The target is a phage tail assembly chaperone from Lactobacillaceae.

Target sequence: MLKIKLNLLKIKRTILIKGGASNVVKIANLSKFANNVALNQLKLVDANTDDTASLINSSNTMIDSQDAFIGEVEKSLKEVFHLNKKEVDRVMDEVSVPDLMAFVNYVYGRMNGATDEDFEQAPKD

Starting binder sequence: SVLELVKELKEAFKTTDNVSPAIKSIFIAMLAKVIVEPASGELTEKEAEEKLSSLLSEYREYAQ

In silico complex, binder last:
């Protein structure tokens, strides 16, 4: 069982999650969605600004990957973290995408042996 | 122009190592919206320039 702090989700409690293979797979999948958002952000920054079609396409792709990530986060909040409906709705309403990505990175790291001390944006101590 | 402001903002993202990835992500998302949100009658070129100018000014404030 892993103690996961929820302060990046603006929730002032710690939960216990199982560190077994099922949750590892689900969190690894969520991490892939987060990585895709980060990748598409880089593609937008690097897109040729003089090519309007390329700029629009990379912008749409980034927005679509962000929407897909948000959907997967909502699903995982229910299935992995077992948050109730009120908590899920609040997180989806109040927590920024970068903070959701930081939360996913935090949980992924914790499931792979990192400690709370390894994360600057995670709750300390 | 819109495209010149886009170039300036993208260059600012590339040259500011002191701005966190989280802050950059927020501004990149707002940039993407200004690029794709123009609808007939809702967003003129002038309005897009104003939004981009505001984004660039705010970003540079974080970079100081």
């Amino acid at each position: 069982m892993l103690k996961i702090k929820l302060n990046l989700l603006k929730i002032k409690r710690t939960i216990l999650i199982k560190g077994g293979a099922s949750n590892v797979v689900k969190i690894a999948n969520l991490s892939k969605f987060a990585n895709n958002v980060a990748l598409n952000q880089l593609k937008l920054v690097d897109a040729n600004t003089d090519d309007t079609a390329s700029l629009i396409n990379s912008s749409n792709t980034m927005i679509d990957s962000q929407d897909a990530f948000i959907g997967e986060v909502e699903k995982s909040l229910k299935e992995v973290f077992h948050l109730n409906k009120k908590e899920v709705d609040r997180v989806m309403d109040e927590v920024s995408v970068p903070d959701l990505m930081a939360f996913v990175n935090y949980v992924y790291g914790r499931m792979n042996g990192a400690t709370d001390e390894d994360f600057e944006q995670a709750p300390k101590d | 122009s819109v495209l010149e402001l886009v170039k300036e903002l993208k260059e600012a993202f590339k040259t500011t190592d002191n701005v966190s990835p989280a802050i950059k992500s927020i501004f990149i998302a707002m940039l993407a919206k200004v690029i794709v949100e123009p609808a007939s009658g809702e967003l003129t070129e002038k309005e897009a320039e104003e939004k981009l100018s505001s984004l660039l000014s705010e970003y540079r404030e974080y970079a100081q």

All structures and effects described here are model predictions, and none has been checked by experiment.

## Round 1: L3F, F13H, I26R

Q: The starting binder is the first parent sequence, the design to beat. Its L3 rests on target T49, F13 grazes V45, and I26 lies against P98. Is the L3F, F13H, I26R variant predicted to bind more tightly?

A: No, much less tightly. Binder F3 shifts to target T52 and L55, H13 leans on V45, and R26 stays at P98. Polar groups beside nonpolar surfaces may be costly, but no single mutation can be blamed.

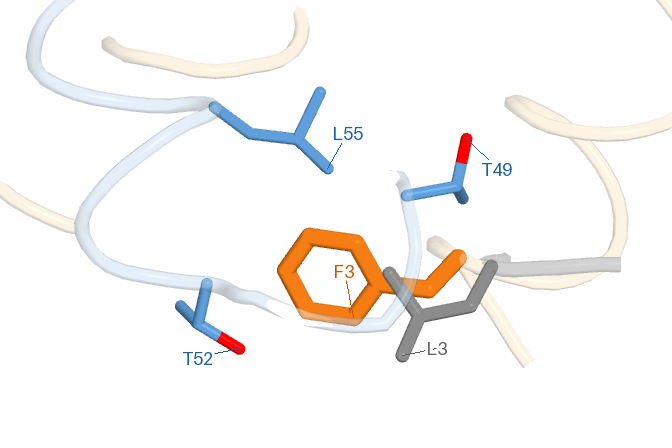
L3F near target T49, T52 and L55, with the old side chain gray, the new one orange and target residues blue. Each close-up shows one of several predicted models, with close polar atoms joined by dashes; only those that persist from model to model count as bonds in the text.

## Round 2: I35T

Q: In the binder's second helix, I35 sits against target L55, I56 and S59. Does I35T hurt predicted binding?

A: Yes, badly. Threonine keeps the same neighbors, but it is smaller and brings a hydroxyl to a largely greasy patch, which probably weakens hydrophobic packing.

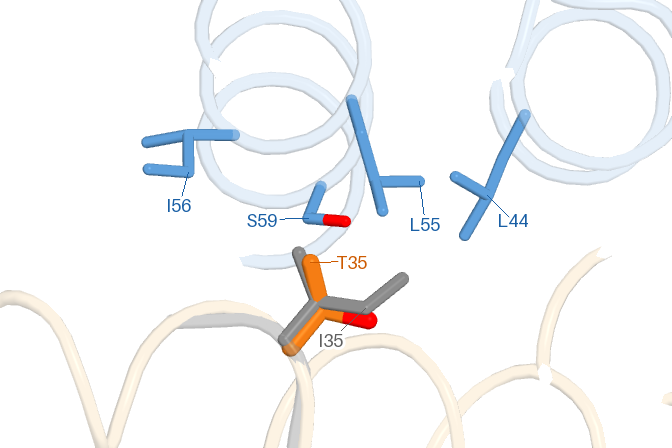
I35T with target L44, L55, I56 and S59.

## Round 3: L3D, K14E, I35Q

Q: Binder L3 touches target T49, K14 touches V45, and I35 covers L55, I56 and S59. Do L3D, K14E and I35Q improve predicted binding over the parent sequence?

A: No, it declines steeply, and the binder cannot be placed reliably. Another polar residue at 35 may be responsible, as may new negative charges near target D46 and D50.

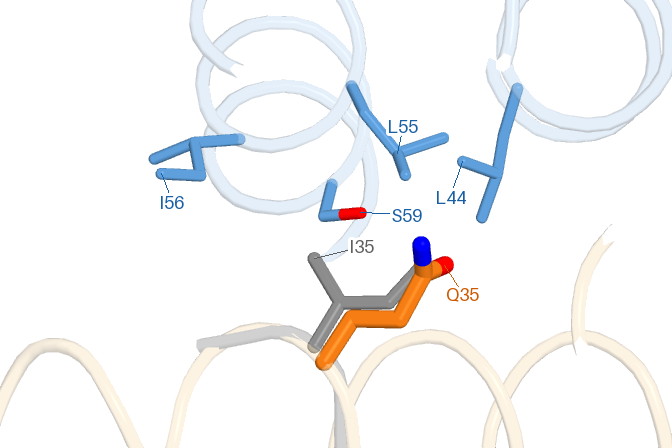
I35Q, overlaid on the parent's pose, with target L44, L55, I56 and S59.

## Round 4: F13Q, S25Y, V36A

Q: Binder F13 skims target V45, S25 hydrogen-bonds to Q41, and V36 meets S59 and I63. Do F13Q, S25Y and V36A leave predicted binding unchanged?

A: No, it drops sharply, with no trustworthy binding position. Tyrosine may be too bulky at 25, or glutamine too polar at 13, but the effects cannot be separated.

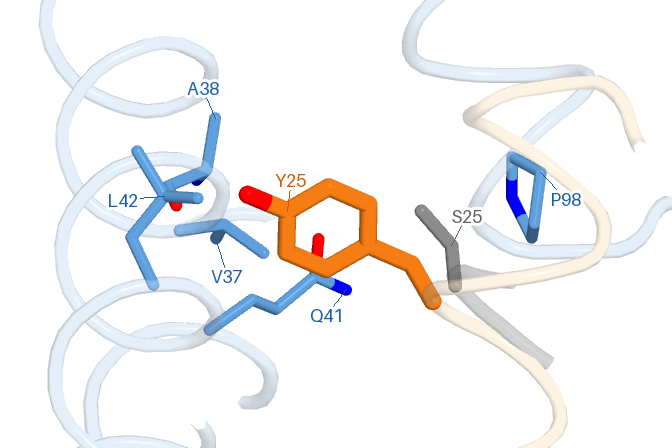
S25Y, overlaid on the parent's pose, with target V37, A38, Q41, L42 and P98.

## Round 5: I28T

Q: Binder I28 nestles against target Q41 and V45. Would you expect I28T to be affinity-enhancing, affinity-reducing or neutral?

A: Affinity-reducing, in the prediction. T28 touches target Q41 and L44 but loses V45, suggesting that isoleucine's nonpolar shape fits this site better.

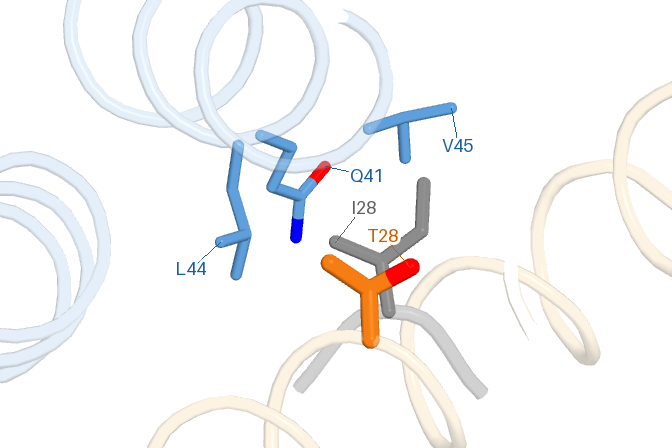
I28T with target Q41, L44 and V45.

## Round 6: F13I

Q: F13, in the binder's first helix, only brushes target V45. What does F13I do to predicted affinity?

A: It raises it, and this variant becomes the parent sequence. I13 also only brushes target V45, and binder K10 even loses its hydrogen bond to that residue's backbone. These contacts do not explain the gain.

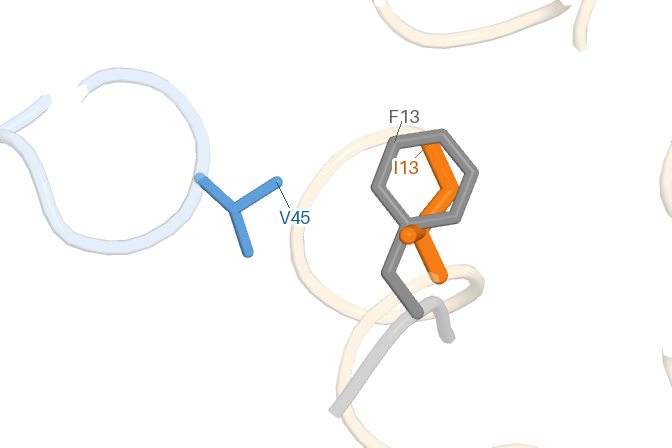
F13I beside target V45.

## Round 7: K14I, K33L, V36S

Q: Binder K14 now touches target V45 and forms a salt bridge with D46, K33 grazes I63, and V36 meets S59 and I63. Is the K14I, K33L, V36S variant predicted to bind more tightly than the parent sequence?

A: No, far less tightly, and its placement is uncertain. Isoleucine cannot form the salt bridge, and serine offers target I63 little nonpolar surface. Either could contribute.

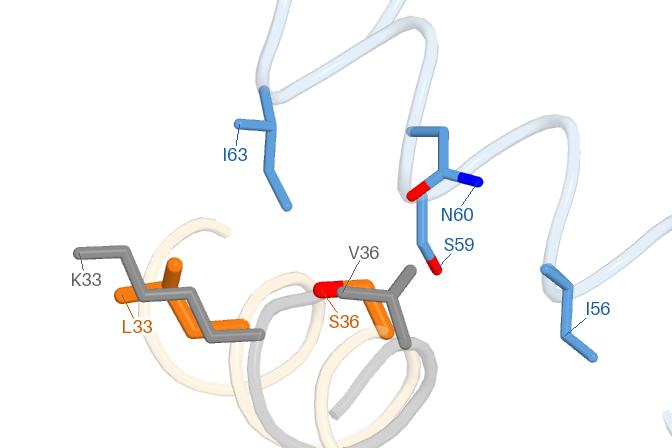
V36S and K33L with target I56, S59, N60 and I63.

## Round 8: L3M, K7I, V36S

Q: Binder L3 lightly touches target T49, T52 and L55, K7 lies on T49, and V36 on S59 and I63. Do L3M, K7I and V36S hurt predicted binding?

A: Yes, severely, leaving no dependable model of the complex. Sharing V36S with the previous round makes that mutation a suspect, though losing the positive charge at 7 could also matter.

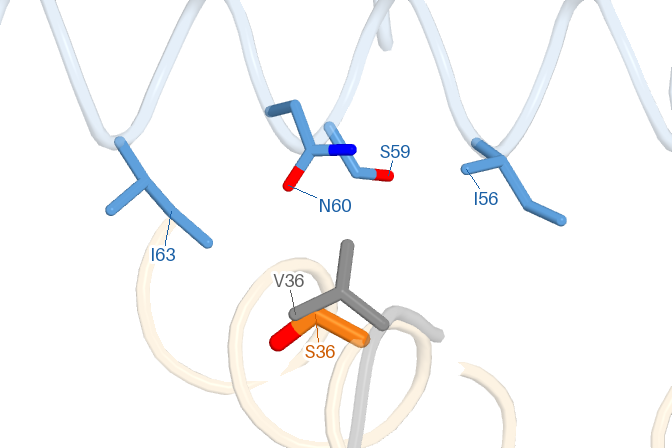
V36S, overlaid on the parent's pose, with target I56, S59, N60 and I63.

## Round 9: K7Q, S25R, A39L

Q: Binder K7 rests on target T49, S25 hydrogen-bonds to Q41, and A39 just reaches I56. Do K7Q, S25R and A39L improve predicted binding over the parent sequence?

A: No, it declines. Yet Q7 hydrogen-bonds to target T49, R25 bonds to Q41 and reaches M101, and L39 settles against I56. Elsewhere, binder L3 firms up on T49 while A22 loses its packing against P98. The added contacts do not explain the decline.

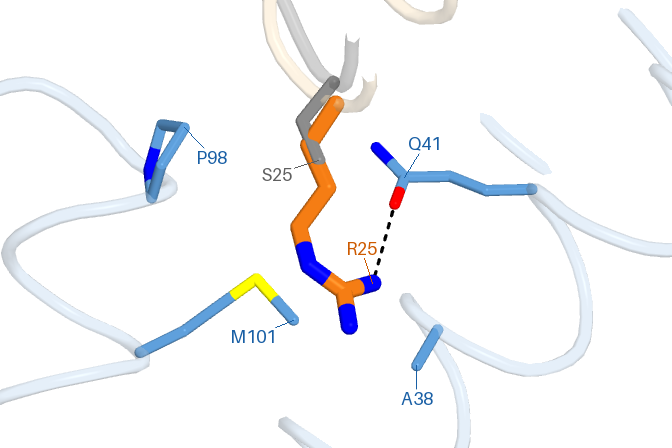
S25R with target A38, Q41, P98 and M101.

## Round 10: L3M, A32I, I35G

Q: Binder L3 skims target T49, T52 and L55, A32 fits against S59 and I63, and I35 covers L55, I56 and S59. Do L3M, A32I and I35G leave predicted binding unchanged?

A: No, it falls a long way, and no reliable arrangement emerges. Glycine removes the side chain at 35 and may weaken the helix, while isoleucine may crowd position 32.

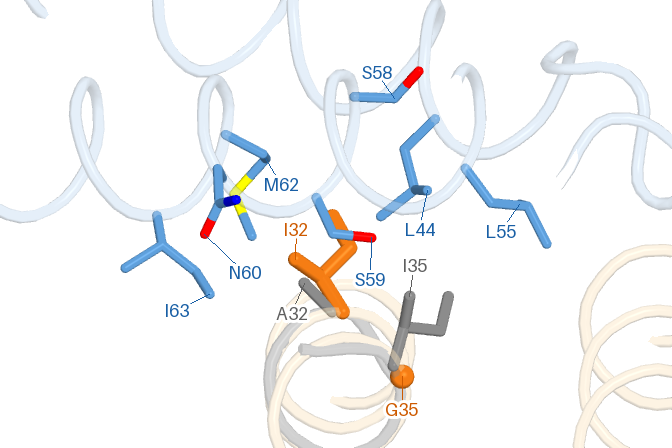
A32I and I35G, overlaid on the parent's pose, with target L44, L55, S58, S59, N60, M62 and I63.

## Round 11: L3T, K7R, A29S

Q: Binder L3 brushes target T49, T52 and L55, K7 touches T49, and A29 grazes M62 and Q66. Would you expect L3T, K7R and A29S together to be affinity-enhancing, affinity-reducing or neutral?

A: Affinity-enhancing, in the prediction, and all three enter the parent sequence. T3 and R7 both lie against target T49, R7 forms a salt bridge with D50, and S29 hydrogen-bonds to Q66. These well-matched polar pairs plausibly help, though no mutation earns the credit alone.

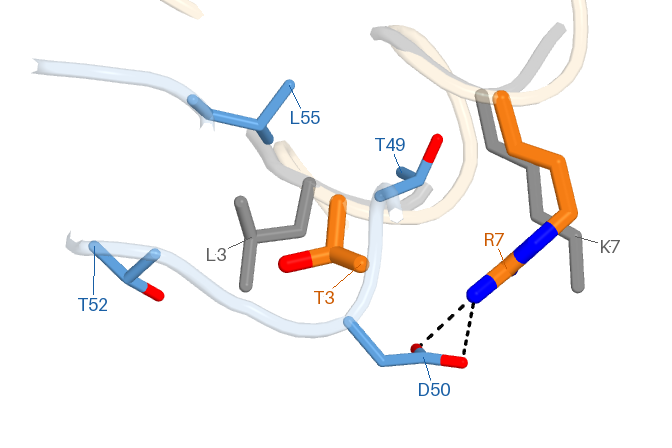
K7R and L3T with target T49, D50, T52 and L55.

## Round 12: A22S

Q: Binder A22 makes glancing contact with target P98. What does A22S do to predicted affinity?

A: It leaves it about the same, so the parent sequence stands. S22 sits more firmly against target P98, but proline's ring offers no hydrogen-bond partner, so the hydroxyl probably adds little.

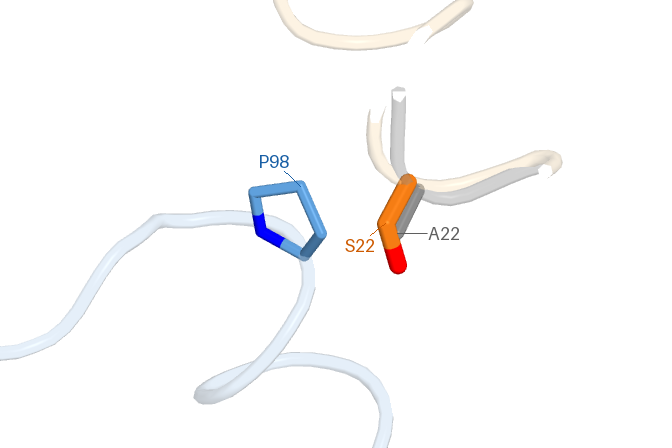
A22S beside target P98.

## Round 13: V6I, A22S, P38H

Q: Binder V6 touches target T49 and L55, A22 skims P98, and P38 has no lasting contact. Is the V6I, A22S, P38H variant predicted to bind more tightly than the parent sequence?

A: Yes, more tightly, and all three are carried forward. I6 keeps target T49 and L55, S22 only skims P98, and H38 makes no stable contact, while binder A39 now rests against I56. Since A22S alone was neutral, the gain may come from fuller packing at 6 or from removing a helix-straining proline at 38.

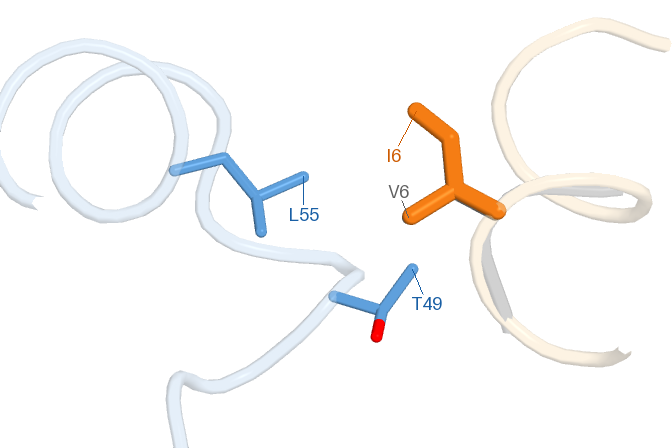
V6I with target T49 and L55.

## Round 14: R7I, K10Q, V36A

Q: Binder R7 touches target T49 and pairs with D50. K10 leans on V45 and hydrogen-bonds to T49 and the backbone of L44 and A47, while V36 meets S59, N60 and I63. Do R7I, K10Q and V36A hurt predicted binding?

A: Yes, they do. I7 keeps target T49 but loses the salt bridge, Q10 trades the T49 hydrogen bond for one to V45's backbone, and A36 only grazes its neighbors. Binder I13 closes in on V45, but I6 loses L55. Removing the positive charges from beside this acidic target loop is a plausible cause.

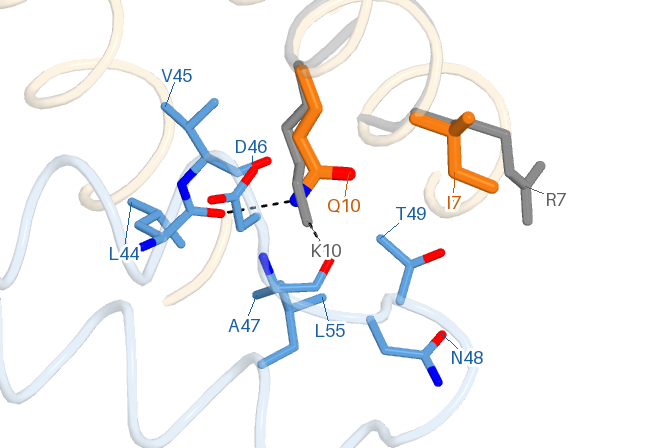
K10Q and R7I with target L44, V45, D46, A47, N48, T49 and L55.

## Round 15: I28M

Q: Binder I28 still lies against target Q41 and V45. Does I28M improve predicted binding over the parent sequence?

A: No, it declines. M28 keeps target V45 and reaches L44 and M62, but gives up Q41. Together with I28T, this suggests that the site favors isoleucine's shape, which touches both Q41 and V45, and that being nonpolar is not enough.

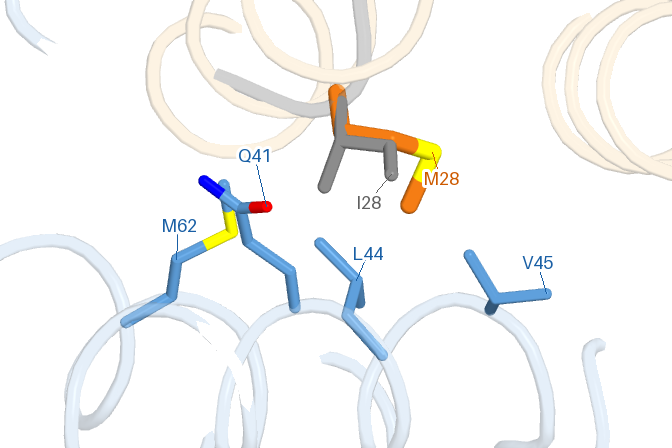
I28M with target Q41, L44, V45 and M62.

## Round 16: I26L

Q: Binder I26 rests against target P98. Does I26L leave predicted binding unchanged?

A: Yes, essentially, and the parent sequence is kept. Leucine makes the same contact, so the proline ring seems to accept either of these similarly sized nonpolar side chains.

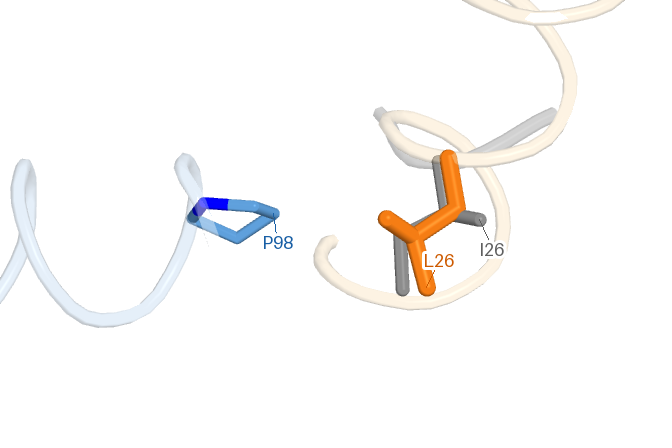
I26L beside target P98.

## Round 17: S1D, V36A, K51A

Q: Binder V36 touches target S59, N60 and I63, while S1 and K51 make no consistent contact. Would you expect S1D, V36A and K51A together to be affinity-enhancing, affinity-reducing or neutral?

A: Neutral, in the prediction, so none is adopted. D1 and A51 remain without stable contacts, and A36 just brushes target N60 and I63. Alanine thus seems tolerable at 36, which points toward the other mutations in rounds 4 and 14.

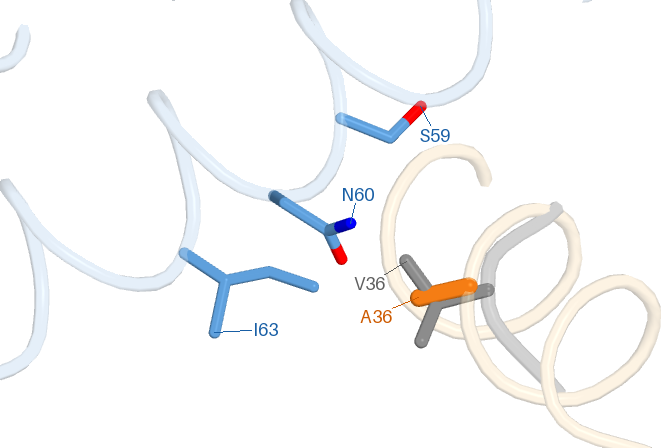
V36A with target S59, N60 and I63.

## Round 18: I6S, K10P, K14R

Q: Binder I6 touches target T49 and L55, K10 hydrogen-bonds to L44, A47 and T49, and K14 pairs with D46, with both lysines leaning on V45. What do I6S, K10P and K14R do to predicted affinity?

A: They lower it greatly. S6 hardly reaches target T49 and L55, and P10 keeps V45 but loses the hydrogen bonds. R14 also keeps V45, bonding to its backbone instead of pairing with D46. Proline may distort the first helix too, though the causes cannot be separated.

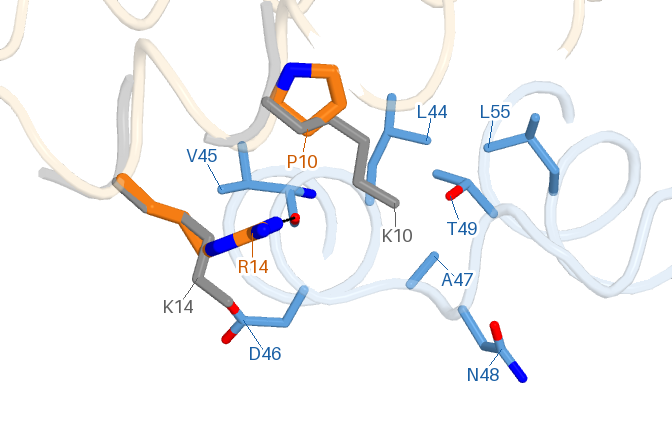
K10P and K14R with target L44, V45, D46, A47, N48, T49 and L55.

## What this target wants

The best design comes from round 13 and carries L3T, V6I, K7R, F13I, A22S, A29S and P38H. It is predicted to bind far better than the starting binder, with a confidently modelled interface.

Final binder sequence: SVTELIRELKEAIKTTDNVSPSIKSIFISMLAKVIVEHASGELTEKEAEEKLSSLLSEYREYAQ

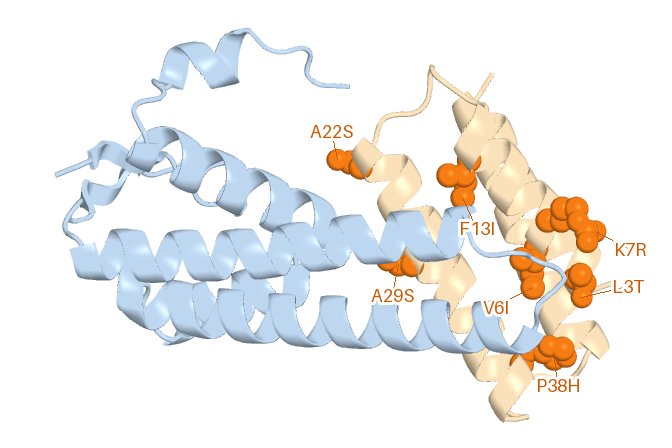
The final complex, with the target pale blue, the binder pale orange and side chains that differ from the start as orange spheres.

On the binder's second helix, the predictions favor isoleucine at 35, against target L55, I56 and S59, and at 28, against Q41 and V45. Either isoleucine or leucine at 26 suits target P98. Small residues accompany the best design elsewhere: alanine at 32 and valine or alanine at 36 near target I63, and serines at 25 and 29 bonding to Q41 and Q66.

On the first helix, they favor a nonpolar residue at 6 against target T49 and L55, and isoleucine over phenylalanine at 13. Positive side chains appear to suit the target's acidic loop and the helix end before it, with binder R7 pairing with D50, K14 pairing with D46, and K10 bonding to the backbone and T49.

The predictions argue most directly against threonine at 28 or 35 and methionine at 28. On weaker evidence from combined mutations, they also discourage removing those positive charges, adding bulk at 25 or 32, and placing serine at 36 or proline or glycine within the contacting helices.